# Sequential mutation of a minibinder against an archaeal CBS domain-containing protein

The target was a CBS domain-containing protein from Archaea.

Target sequence: MQIKDIMCDDVVSVSPDASVKEAAKKMRDGNCGTVAVIEDGRLVGMLNDRQIAVNVVAGGRNPSRVQVGEVMSKRLVTSTPEMDIIDAAKIMGKHHFRRLPVVDREHHLRGIVSICDLSRPLKEYTDSVLDELIRERPTRPARFGESQTMPQWMFA

Starting binder sequence: SEDDEDEDDEDDDDYFLELFFMLLRLLDYVKENRDMDPEEFIEIIAQIRELYRKLMEYLEEEESN

Structure prediction before any mutation:
């Protein structure tokens, strides 16, 4: 299963020249905690509500005067529409990302994947791996008469 | 009533992501160590299933909110 099969392609975005106040309004109006930062069609950053709270509000800075480009995350980890979603899940887990932007070869934003989008694919992957390993590695038989909770393919 | 709830919510998110990454690492470990002792294998599979159950409960609760 590829990222394009599950990603959200309706992504809230702002310019790096926009104010942080403008970005916060888009988060409010879009009911989301993260916005993509787009310049000339290209993904140049990401900004979330925690960054605004910590780096602008707690810093005593005026959200109307701070530009998104000043506080956005610039070192981006991204994915592609063709990437396998388990590989995307591993990236998100390794980096502790709840959301992963999806870009094409020209670095144009195509969508976003959230950790919640991975629930069903994660279940399917887990079941598939376990079934494969049990089938390929008959460990030992379940004790005679106890097969309800153990794979039926185990044998001595 | 809880000023602590905001901090607890952020800690819960980090905990969830740690469990998520741990599940994926355990799946890779089992797949790469097919020769492990059968009793160890069964125990790790039970841990994988328990981690998976916890993660799905969290995700279902998140969707309900």
């Amino acid at each position: 299963m590829q990222i394009k099969d599950i990603m959200c392609d309706d992504v809230v975005s702002v310019s790096p020249d926009a104010s942080v106040k403008e970005a916060a309004k888009k988060m409010r109006d879009g009911n989301c905690g993260t916005v993509a930062v787009i310049e000339d069609g290209r993904l140049v950053g990401m900004l979330n509500d925690r960054q605004i709270a910590v780096n602008v509000v707690a810093g005593g800075r005026n959200p109307s005067r701070v530009q998104v480009g000043e506080v956005m995350s610039k070192r981006l980890v991204t994915s592609t529409p063709e990437m396998d979603i388990i590989d995307a899940a591993k990236i998100m887990g390794k980096h502790h990302f709840r959301r992963l932007p999806v870009v094409d070869r020209e670095h144009h934003l195509r969508g976003i994947v959230s950790i919640c989008d991975l629930s069903r694919p994660l279940k399917e992957y887990t079941d598939s791996v376990l079934d494969e390993l049990i089938r390929e590695r008959p460990t030992r038989p379940a004790r005679f008469g106890e097969s309800q909770t153990m794979p039926q393919w185990m044998f001595a | 009533s809880e000023d602590d709830e905001d901090e607890d919510d952020e800690d819960d998110d980090d905990y969830f992501l740690e469990l998520f990454f741990m599940l994926l690492r355990l799946l890779d470990y089992v797949k790469e160590n097919r020769d492990m002792d059968p009793e160890e294998f069964i125990e790790i599979i039970a841990q994988i299933r328990e981690l998976y159950r916890k993660l799905m409960e969290y995700l279902e609760e998140e969707e309900s909110n």

No measured affinities support the outcomes below; they and the structures alike were computed.

## 1. Trial 1: E5W + Y52W

The first trial replaced an acidic residue in the binder's N-terminal tail (E5W) and an aromatic one in its second helix (Y52W). The starting binder had no reliably modelled pose, so the earlier contacts of E5 and Y52 could not be stated. For this binder, E5W + Y52W was predicted to be roughly binding-neutral, and the starting design remained the running best. In the variant's model, W5 lay against the target's T34, M46, S73 and R99, with backbone hydrogen bonds to N48 and S73. W52 covered L122, K123 and T126 and hydrogen-bonded to T126. These contacts did not explain why no gain was predicted.

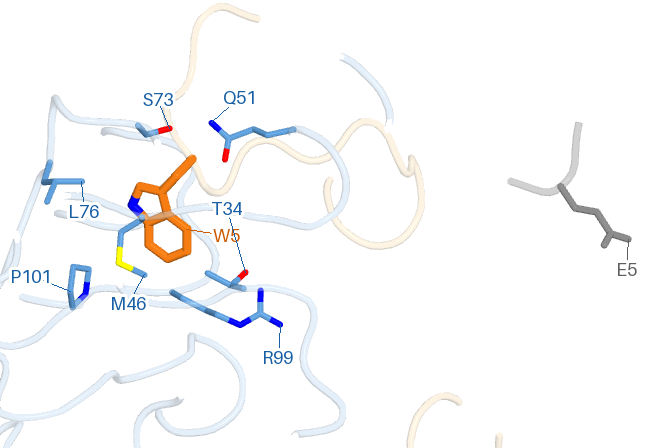
E5W, with the old side chain in gray, the new one in orange and target residues including M46, S73 and R99 in blue; the old binder is laid onto the new pose. Only one of the repeated predictions is pictured each time, with dashes for its possible hydrogen bonds; a bond that most other predictions lack is treated as absent in the text.

## 2. Trial 2: F16Y + E39M

F16Y added a hydroxyl group to an aromatic residue in helix 1, while E39M exchanged an acid for a nonpolar side chain in helix 2. Neither original residue had a dependable modelled contact. Engagement of the target by the F16Y + E39M variant was predicted to persist almost unchanged, and neither mutation was carried forward. The new residues were not reliably placed either, so the model offered no structural reason.

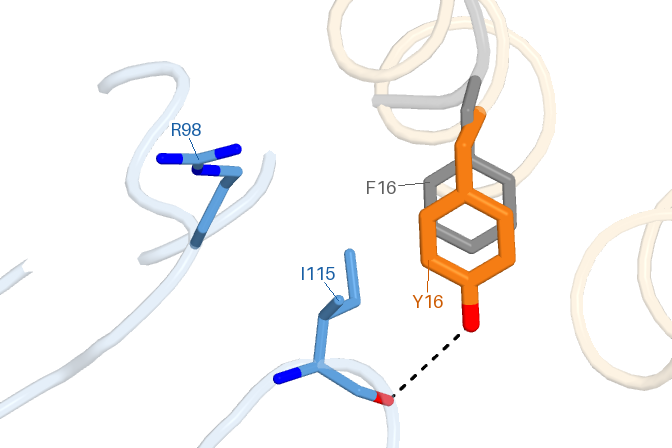
F16Y, shown with target residues R98 and I115.

## 3. Trial 3: D13Q + E18F + D28Q + R34S

Four charged residues were replaced together: D13, E18 and D28 in helix 1, and R34 in the loop between the helices. Their contacts in the running best were still unresolved. Bearing the D13Q + E18F + D28Q + R34S substitutions, the binder was predicted to bind the target less strongly, and the running best stood. No new contact could be assigned with confidence. The loss of four charges may have mattered, but the trial could not show which.

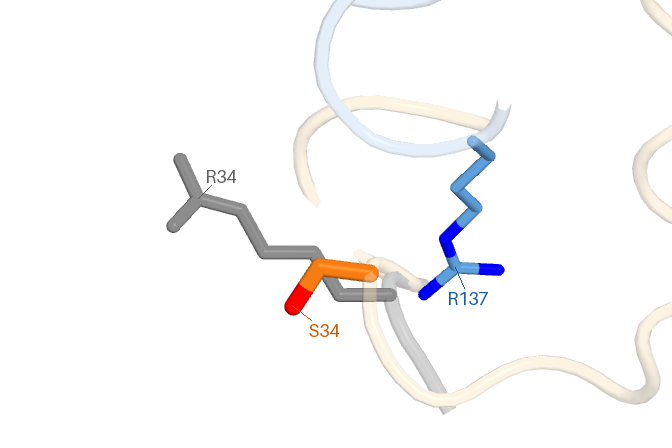
R34S, shown with target residue R137; the old binder is laid onto the new pose.

## 4. Trial 4: E5W + L24A + P38E + I44T

E5W returned, joined by L24A in helix 1 and by P38E and I44T in helix 2. None of the original residues had a trustworthy contact. For this binder, E5W + L24A + P38E + I44T was predicted to help binding, and all four mutations entered the running best. A24 now rested on the target's K90, and E38 formed a salt bridge with R137; W5 and T44 made no lasting contact. The pairing of an acid with R137 probably contributed, although the four changes were not separated.

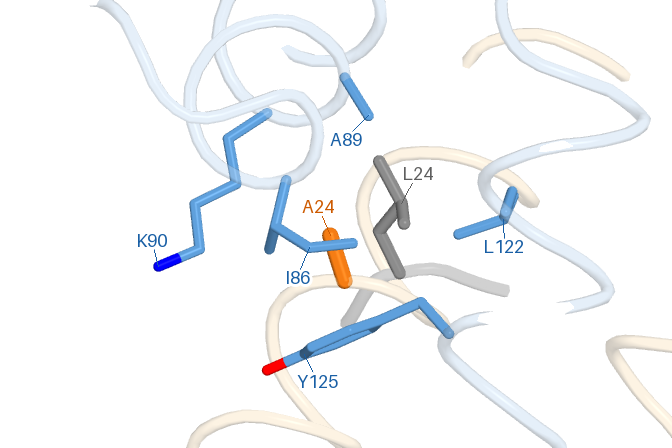
L24A, shown with target residues I86, A89, K90, L122 and Y125.

## 5. Trial 5: I48Y + L59A

Both mutations fell in helix 2. In the running best, I48 lay against the target's L130, and L59 against S119. Engagement of the target by the I48Y + L59A variant was predicted to wane, and the running best was retained. Neither new residue was confidently placed. Tyrosine is bulkier and more polar than isoleucine, and alanine is smaller than leucine, so either change could have disturbed the nonpolar packing.

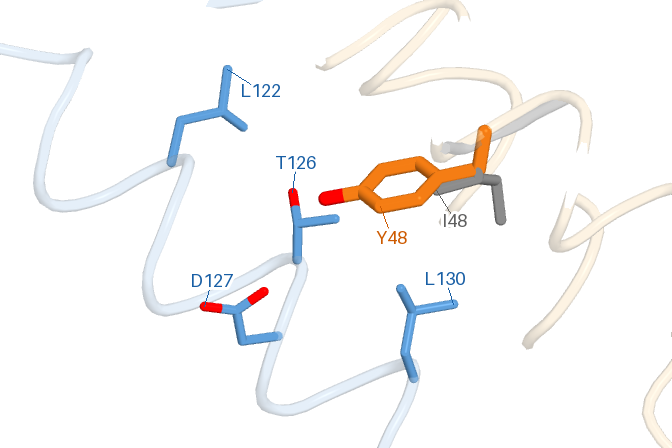
I48Y, shown with target residues L122, T126, D127 and L130; the variant is laid onto the earlier design's pose.

## 6. Trial 6: D14R + K31I + M36S + Y52N

In the running best, D14 lay against the target's H96, K31 hydrogen-bonded to Y125 and touched V129, and Y52 covered K123 and T126. M36, in the loop, contributed a backbone hydrogen bond to R137. Bearing the D14R + K31I + M36S + Y52N substitutions, the binder was predicted to bind the target more strongly, and all four were carried forward. R14, I31, S36 and N52 kept the contacts of their predecessors, except the hydrogen bond to Y125. Elsewhere, D4 reached Q51, M56 reached K123 and E63 paired with R120, while R34 lost a salt bridge with E132. An uncharged residue may suit V129 better than lysine, but the gain belonged to the group.

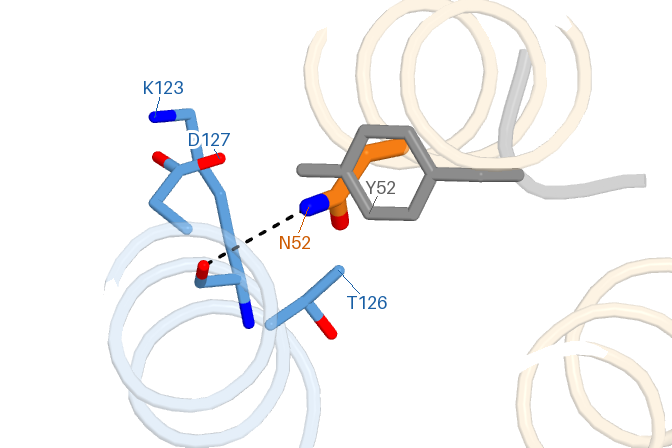
Y52N, shown with target residues K123, T126 and D127.

## 7. Trial 7: E18K + L26V

E18, in helix 1, hydrogen-bonded to the target's H96; L26, further along the helix, had no steady contact. E18K reversed a charge, and L26V shortened a nonpolar side chain. For this binder, E18K + L26V was predicted to hinder binding severely, and the running best was kept. Neither new residue had a reliable position. Lysine cannot replace the acid's negative charge beside H96, a plausible cause, though L26V was not tested apart from it.

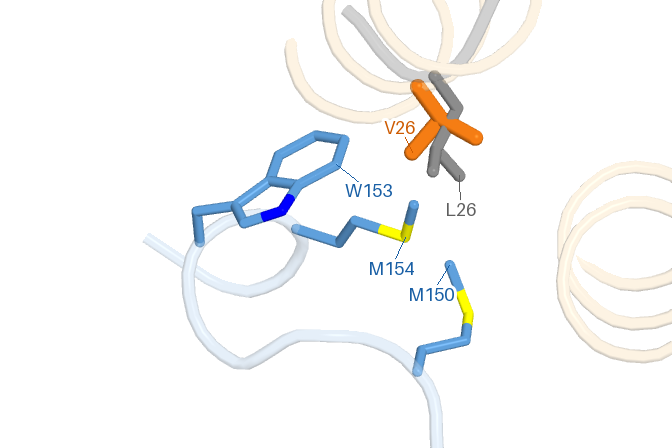
L26V, shown with target residues M150, W153 and M154.

## 8. Trial 8: M22Q + I31T

Both mutations introduced polarity into helix 1. M22 had no steady contact, whereas I31 lay against the target's V129. Engagement of the target by the M22Q + I31T variant was predicted to persist nearly unchanged, and the running best stood. T31 exchanged the V129 contact for a hydrogen bond to K90, and Q22 touched nothing consistently. F21 moved from K94 to M92, H96 and F97, while L17 lost H96 and L23 lost L122. The new contacts may have offset those lost.

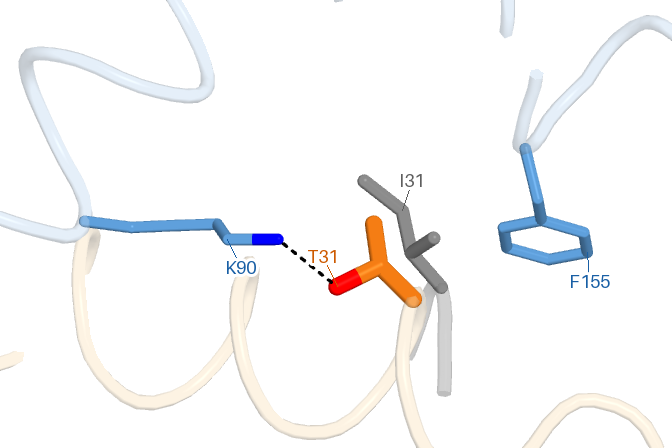
I31T, shown with target residues K90 and F155; the old binder is laid onto the new pose.

## 9. Trial 9: S1Q + D28R + Y29N + D35Y

Here D28 formed a salt bridge with the target's K90, and D35, in the loop, made slight contact with R137 and R140. S1 and Y29 had no steady partners. Bearing the S1Q + D28R + Y29N + D35Y substitutions, the binder was predicted to bind the target far less strongly, and none was retained. No replacement was confidently positioned. D28R would have set positive charge against K90, the likeliest source of harm, but its share was not isolated.

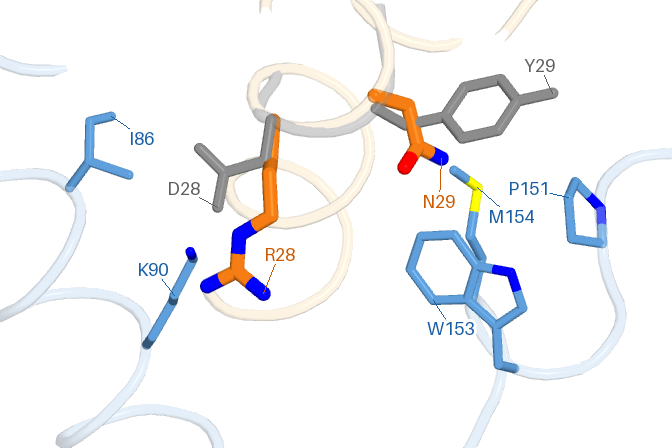
D28R and Y29N, shown with target residues I86, K90, P151, W153 and M154; the variant is laid onto the earlier design's pose.

## 10. Trial 10: E2S + A24G + D28E + E63F

E2 and E63 formed salt bridges with the target's R75 and R120, respectively, while D28 paired with K90 and A24 lay against the same lysine. For this binder, E2S + A24G + D28E + E63F was predicted to hinder binding, and the running best remained. S2 still touched R75, G24 made only slight contact with I86 and K90, and F63 met C116. W5 gained L76, but D4 lost Q51. E28 kept the salt bridge to K90 but sat close to the target's D87, whose like charge may have been unfavorable.

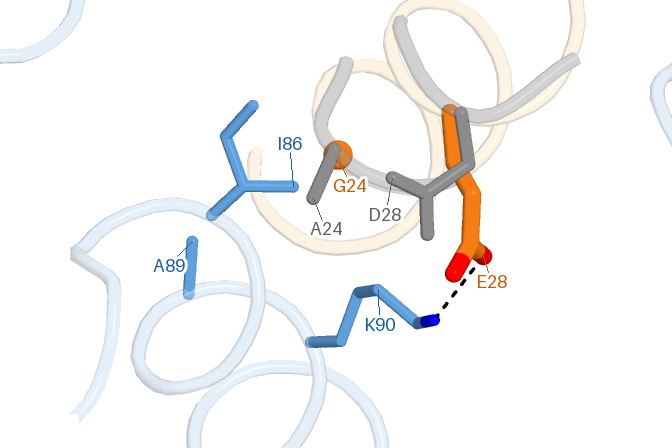
D28E and A24G, shown with target residues I86, A89 and K90.

## 11. Trial 11: D13H + L23N + Y29W + R34E

D13 formed a salt bridge with the target's R98, and L23 lay against L122; Y29 had no steady contact. R34 touched L133, paired with E136 and made a backbone hydrogen bond to R137. Engagement of the target by the D13H + L23N + Y29W + R34E variant was predicted to wane sharply, and no mutation was carried forward. The new residues lacked a dependable pose. R34E would have placed an acid near E136, a probable source of repulsion, although three other changes accompanied it.

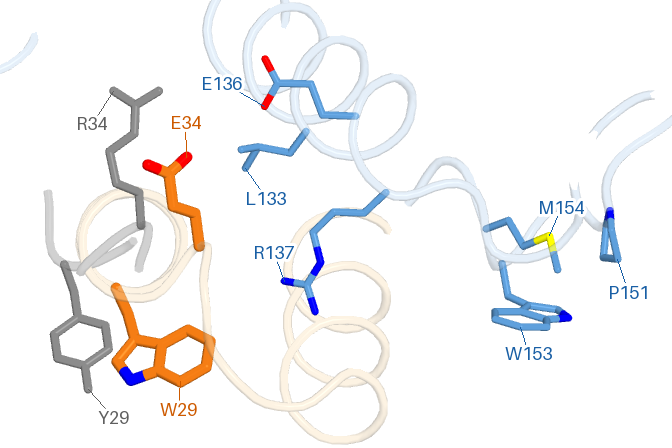
R34E and Y29W, shown with target residues L133, E136, R137, P151, W153 and M154.

## 12. Trial 12: E18M + L26G + E63R

E18 hydrogen-bonded to the target's H96 and E63 paired with R120, while L26 had no steady contact. Bearing the E18M + L26G + E63R substitutions, the binder was predicted to bind the target with about the same strength, and the running best stood. M18 found no lasting partner, G26 touched W153 slightly, and R63 sat near the like-charged R120. M22 gained M154, and F41 and I42 gained T139; D4, W5 and D6 lost Q51, R99 and F97, respectively. The added nonpolar contacts may have compensated for the lost polar ones.

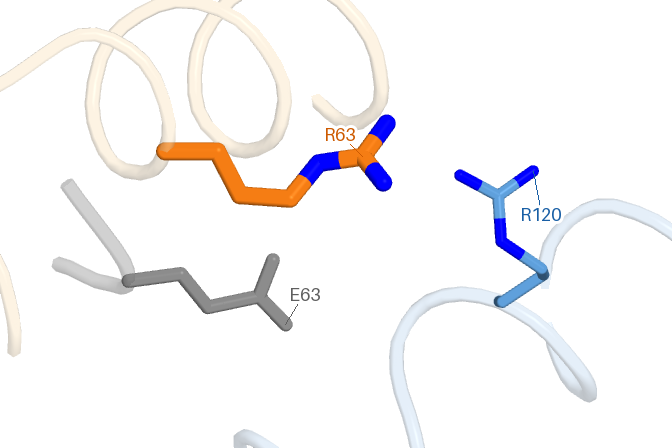
E63R, shown with target residue R120.

## 13. Trial 13: E2P + I45V

E2 formed a salt bridge with the target's R75, and I45, in helix 2, lay against L130. For this binder, E2P + I45V was predicted to help binding, and both mutations joined the running best. P2 made only slight contact with F97, while V45 kept L130. The side chain of D3 gained a hydrogen bond to the backbone of V77, and D4 lost Q51. These contacts did not clearly account for the improvement, since a salt bridge had been given up.

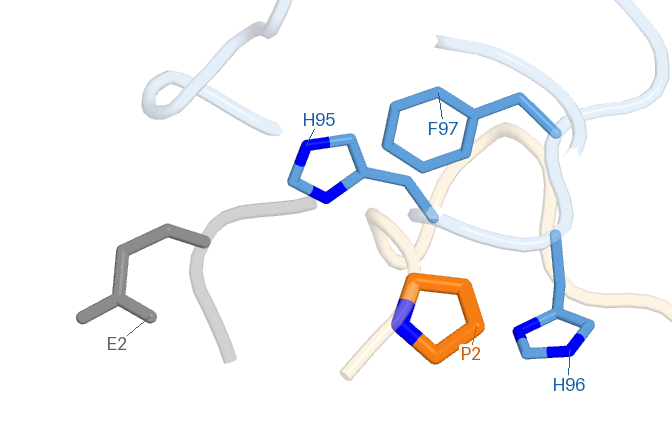
E2P, shown with target residues H95, H96 and F97; the old binder is laid onto the new pose.

## 14. Trial 14: D4Y + Y29L + E39H + E43Q

D4 made slight contact with the target's N48, Q51 and S73, and Y29 now lay against M154. E39 and E43, in helix 2, had no steady contacts. Engagement of the target by the D4Y + Y29L + E39H + E43Q variant was predicted to wane, and the running best was unchanged. Y4 met F97 and R49 gained A156, but L29 lost M154, and neither H39 nor Q43 found a partner. D3 lost V77 and F97, and W5 lost its backbone bond to S73. The smaller L29 may have left M154 less well covered.

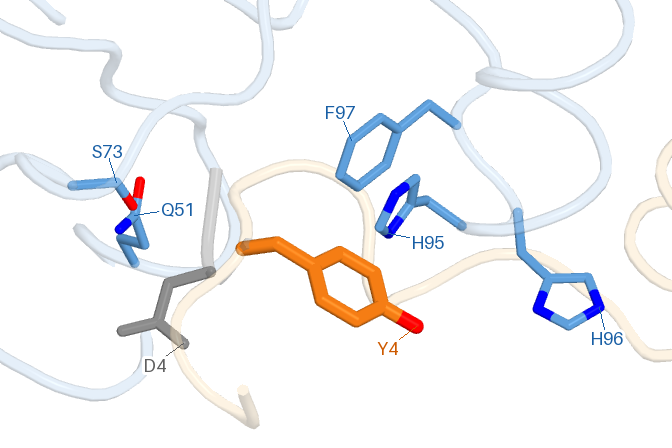
D4Y, shown with target residues Q51, S73, H95, H96 and F97.

## 15. Trial 15: E7G + L55I

Neither E7, in the tail, nor L55, in helix 2, had a steady contact. Bearing the E7G + L55I substitutions, the binder was predicted to bind the target more strongly, and both were carried forward. G7 formed backbone-to-backbone hydrogen bonds with the target's R98 and R99, and I55 touched S119 slightly. S1, P2 and D3 gained hydrogen bonds to R75, S73 and K74, while D3 lost V77 and F97 and W5 lost N48 as a backbone partner. Having no side chain, glycine may have allowed the closer backbone approach.

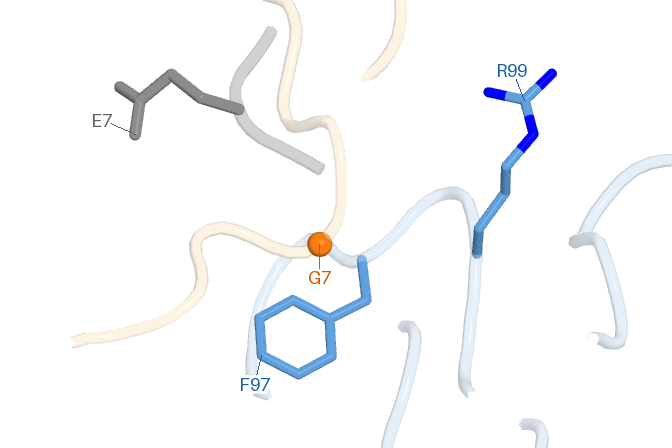
E7G, shown with target residues F97 and R99; the old binder is laid onto the new pose.

## 16. Trial 16: D3P + D4S + E40V

D3 and D4 both formed salt bridges with the target's R75, and the backbone of D3 also bonded to those of K74 and R75. E40 had no steady contact. For this binder, D3P + D4S + E40V was predicted to be nearly binding-neutral, and the running best stayed as it was. P3 and V40 made no steady contact, and S4 touched Q51 and S73 slightly. Hydrogen bonds from S1 to R75 and from P2 to S73 also disappeared, as did W5's contact with N48. The charged contacts with R75 therefore seemed to contribute little.

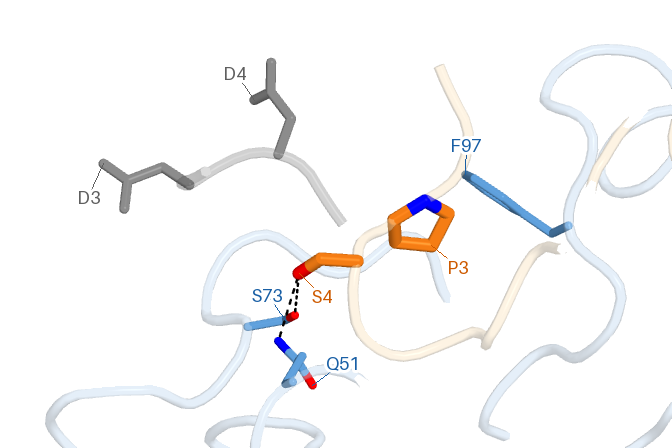
D3P and D4S, shown with target residues Q51, S73 and F97; the old binder is laid onto the new pose.

## 17. Trial 17: D4S + F21Y + N52W

D4 again paired with the target's R75. F21 lay against K90, G93 and K94, and N52 against K123 and T126. Engagement of the target by the D4S + F21Y + N52W variant was predicted to intensify, and all three mutations were adopted. S4 had no steady contact and Y21 kept its predecessor's. W52 covered S119, L122, K123 and T126 and hydrogen-bonded to T126. E62 gained a salt bridge with R98, while P2, D3 and D6 lost polar contacts with S73, R75 and N48. The larger aromatic surface of W52 was a plausible contributor, though not an isolated one.

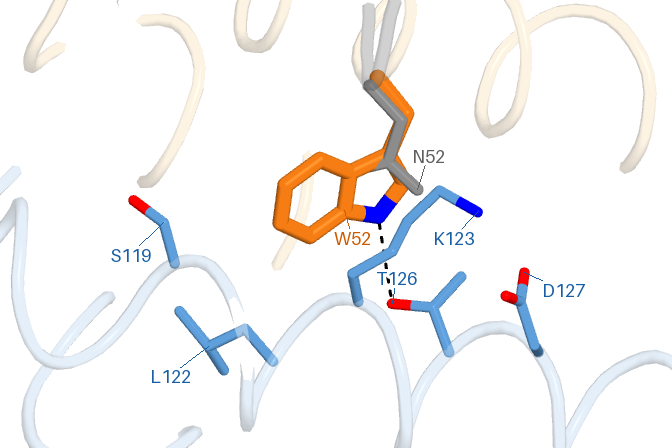
N52W, shown with target residues S119, L122, K123, T126 and D127.

## 18. The best design

The trial 17 variant was the overall best, with predicted binding far stronger than that of the starting design and a confidently modelled interface.

Final binder sequence: SPDSWDGDDEDDDRYFLELFYMLARLLDYVIENRDSDEEEFIETVAQIRELWRKIMEYLEEEESN

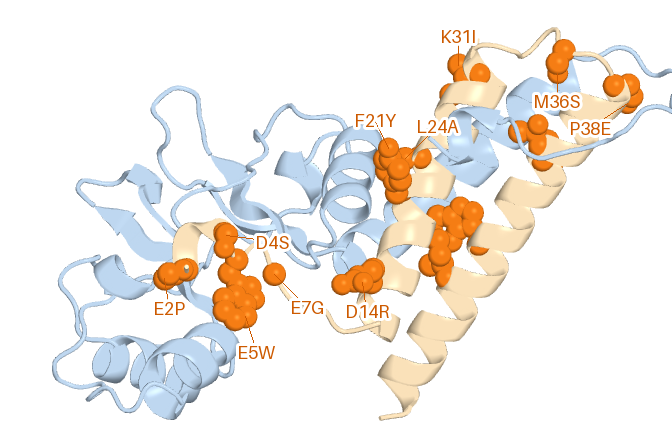
The whole final complex, with the target in pale blue, the binder in pale orange and the side chains that differ from the start as orange spheres.

## 19. What this target wants from a binder

The predictions favored a two-helix interface with nonpolar side chains at its center and matched charges around it. On the binder, V30, I31, F41, V45 and I48 met the target's L130, L133, V129 and I134, while L17 and F20 met I115 and neighboring residues. Modest nonpolar side chains served at 31 and 45, though threonine at 31 was also tolerated. Position 52 accepted several residues; tryptophan made the broadest contact, but its benefit was never isolated.

Charge had to suit the partner. Acids belonged at 13, 28 and 38, facing the target's R98, K90 and R137, and arginine at 34, facing E136. Aspartate looked safer than glutamate at 28, where D87 lay nearby. Reversing charge at 18, 28 or 34 accompanied large predicted losses, always alongside other mutations. Position 18 did not strictly require an acid, since methionine was tolerated in company. Tyrosine was the best-supported choice at 29, beside W153 and M154; every group that replaced it fared worse.

The N-terminal tail was more forgiving. Proline at 2, serine at 4 and glycine at 7 all appeared in improved designs, and salt bridges to R75 seemed dispensable. The predictions therefore favored preserving the helical core and its charge pairs before adding charged contacts in the tail.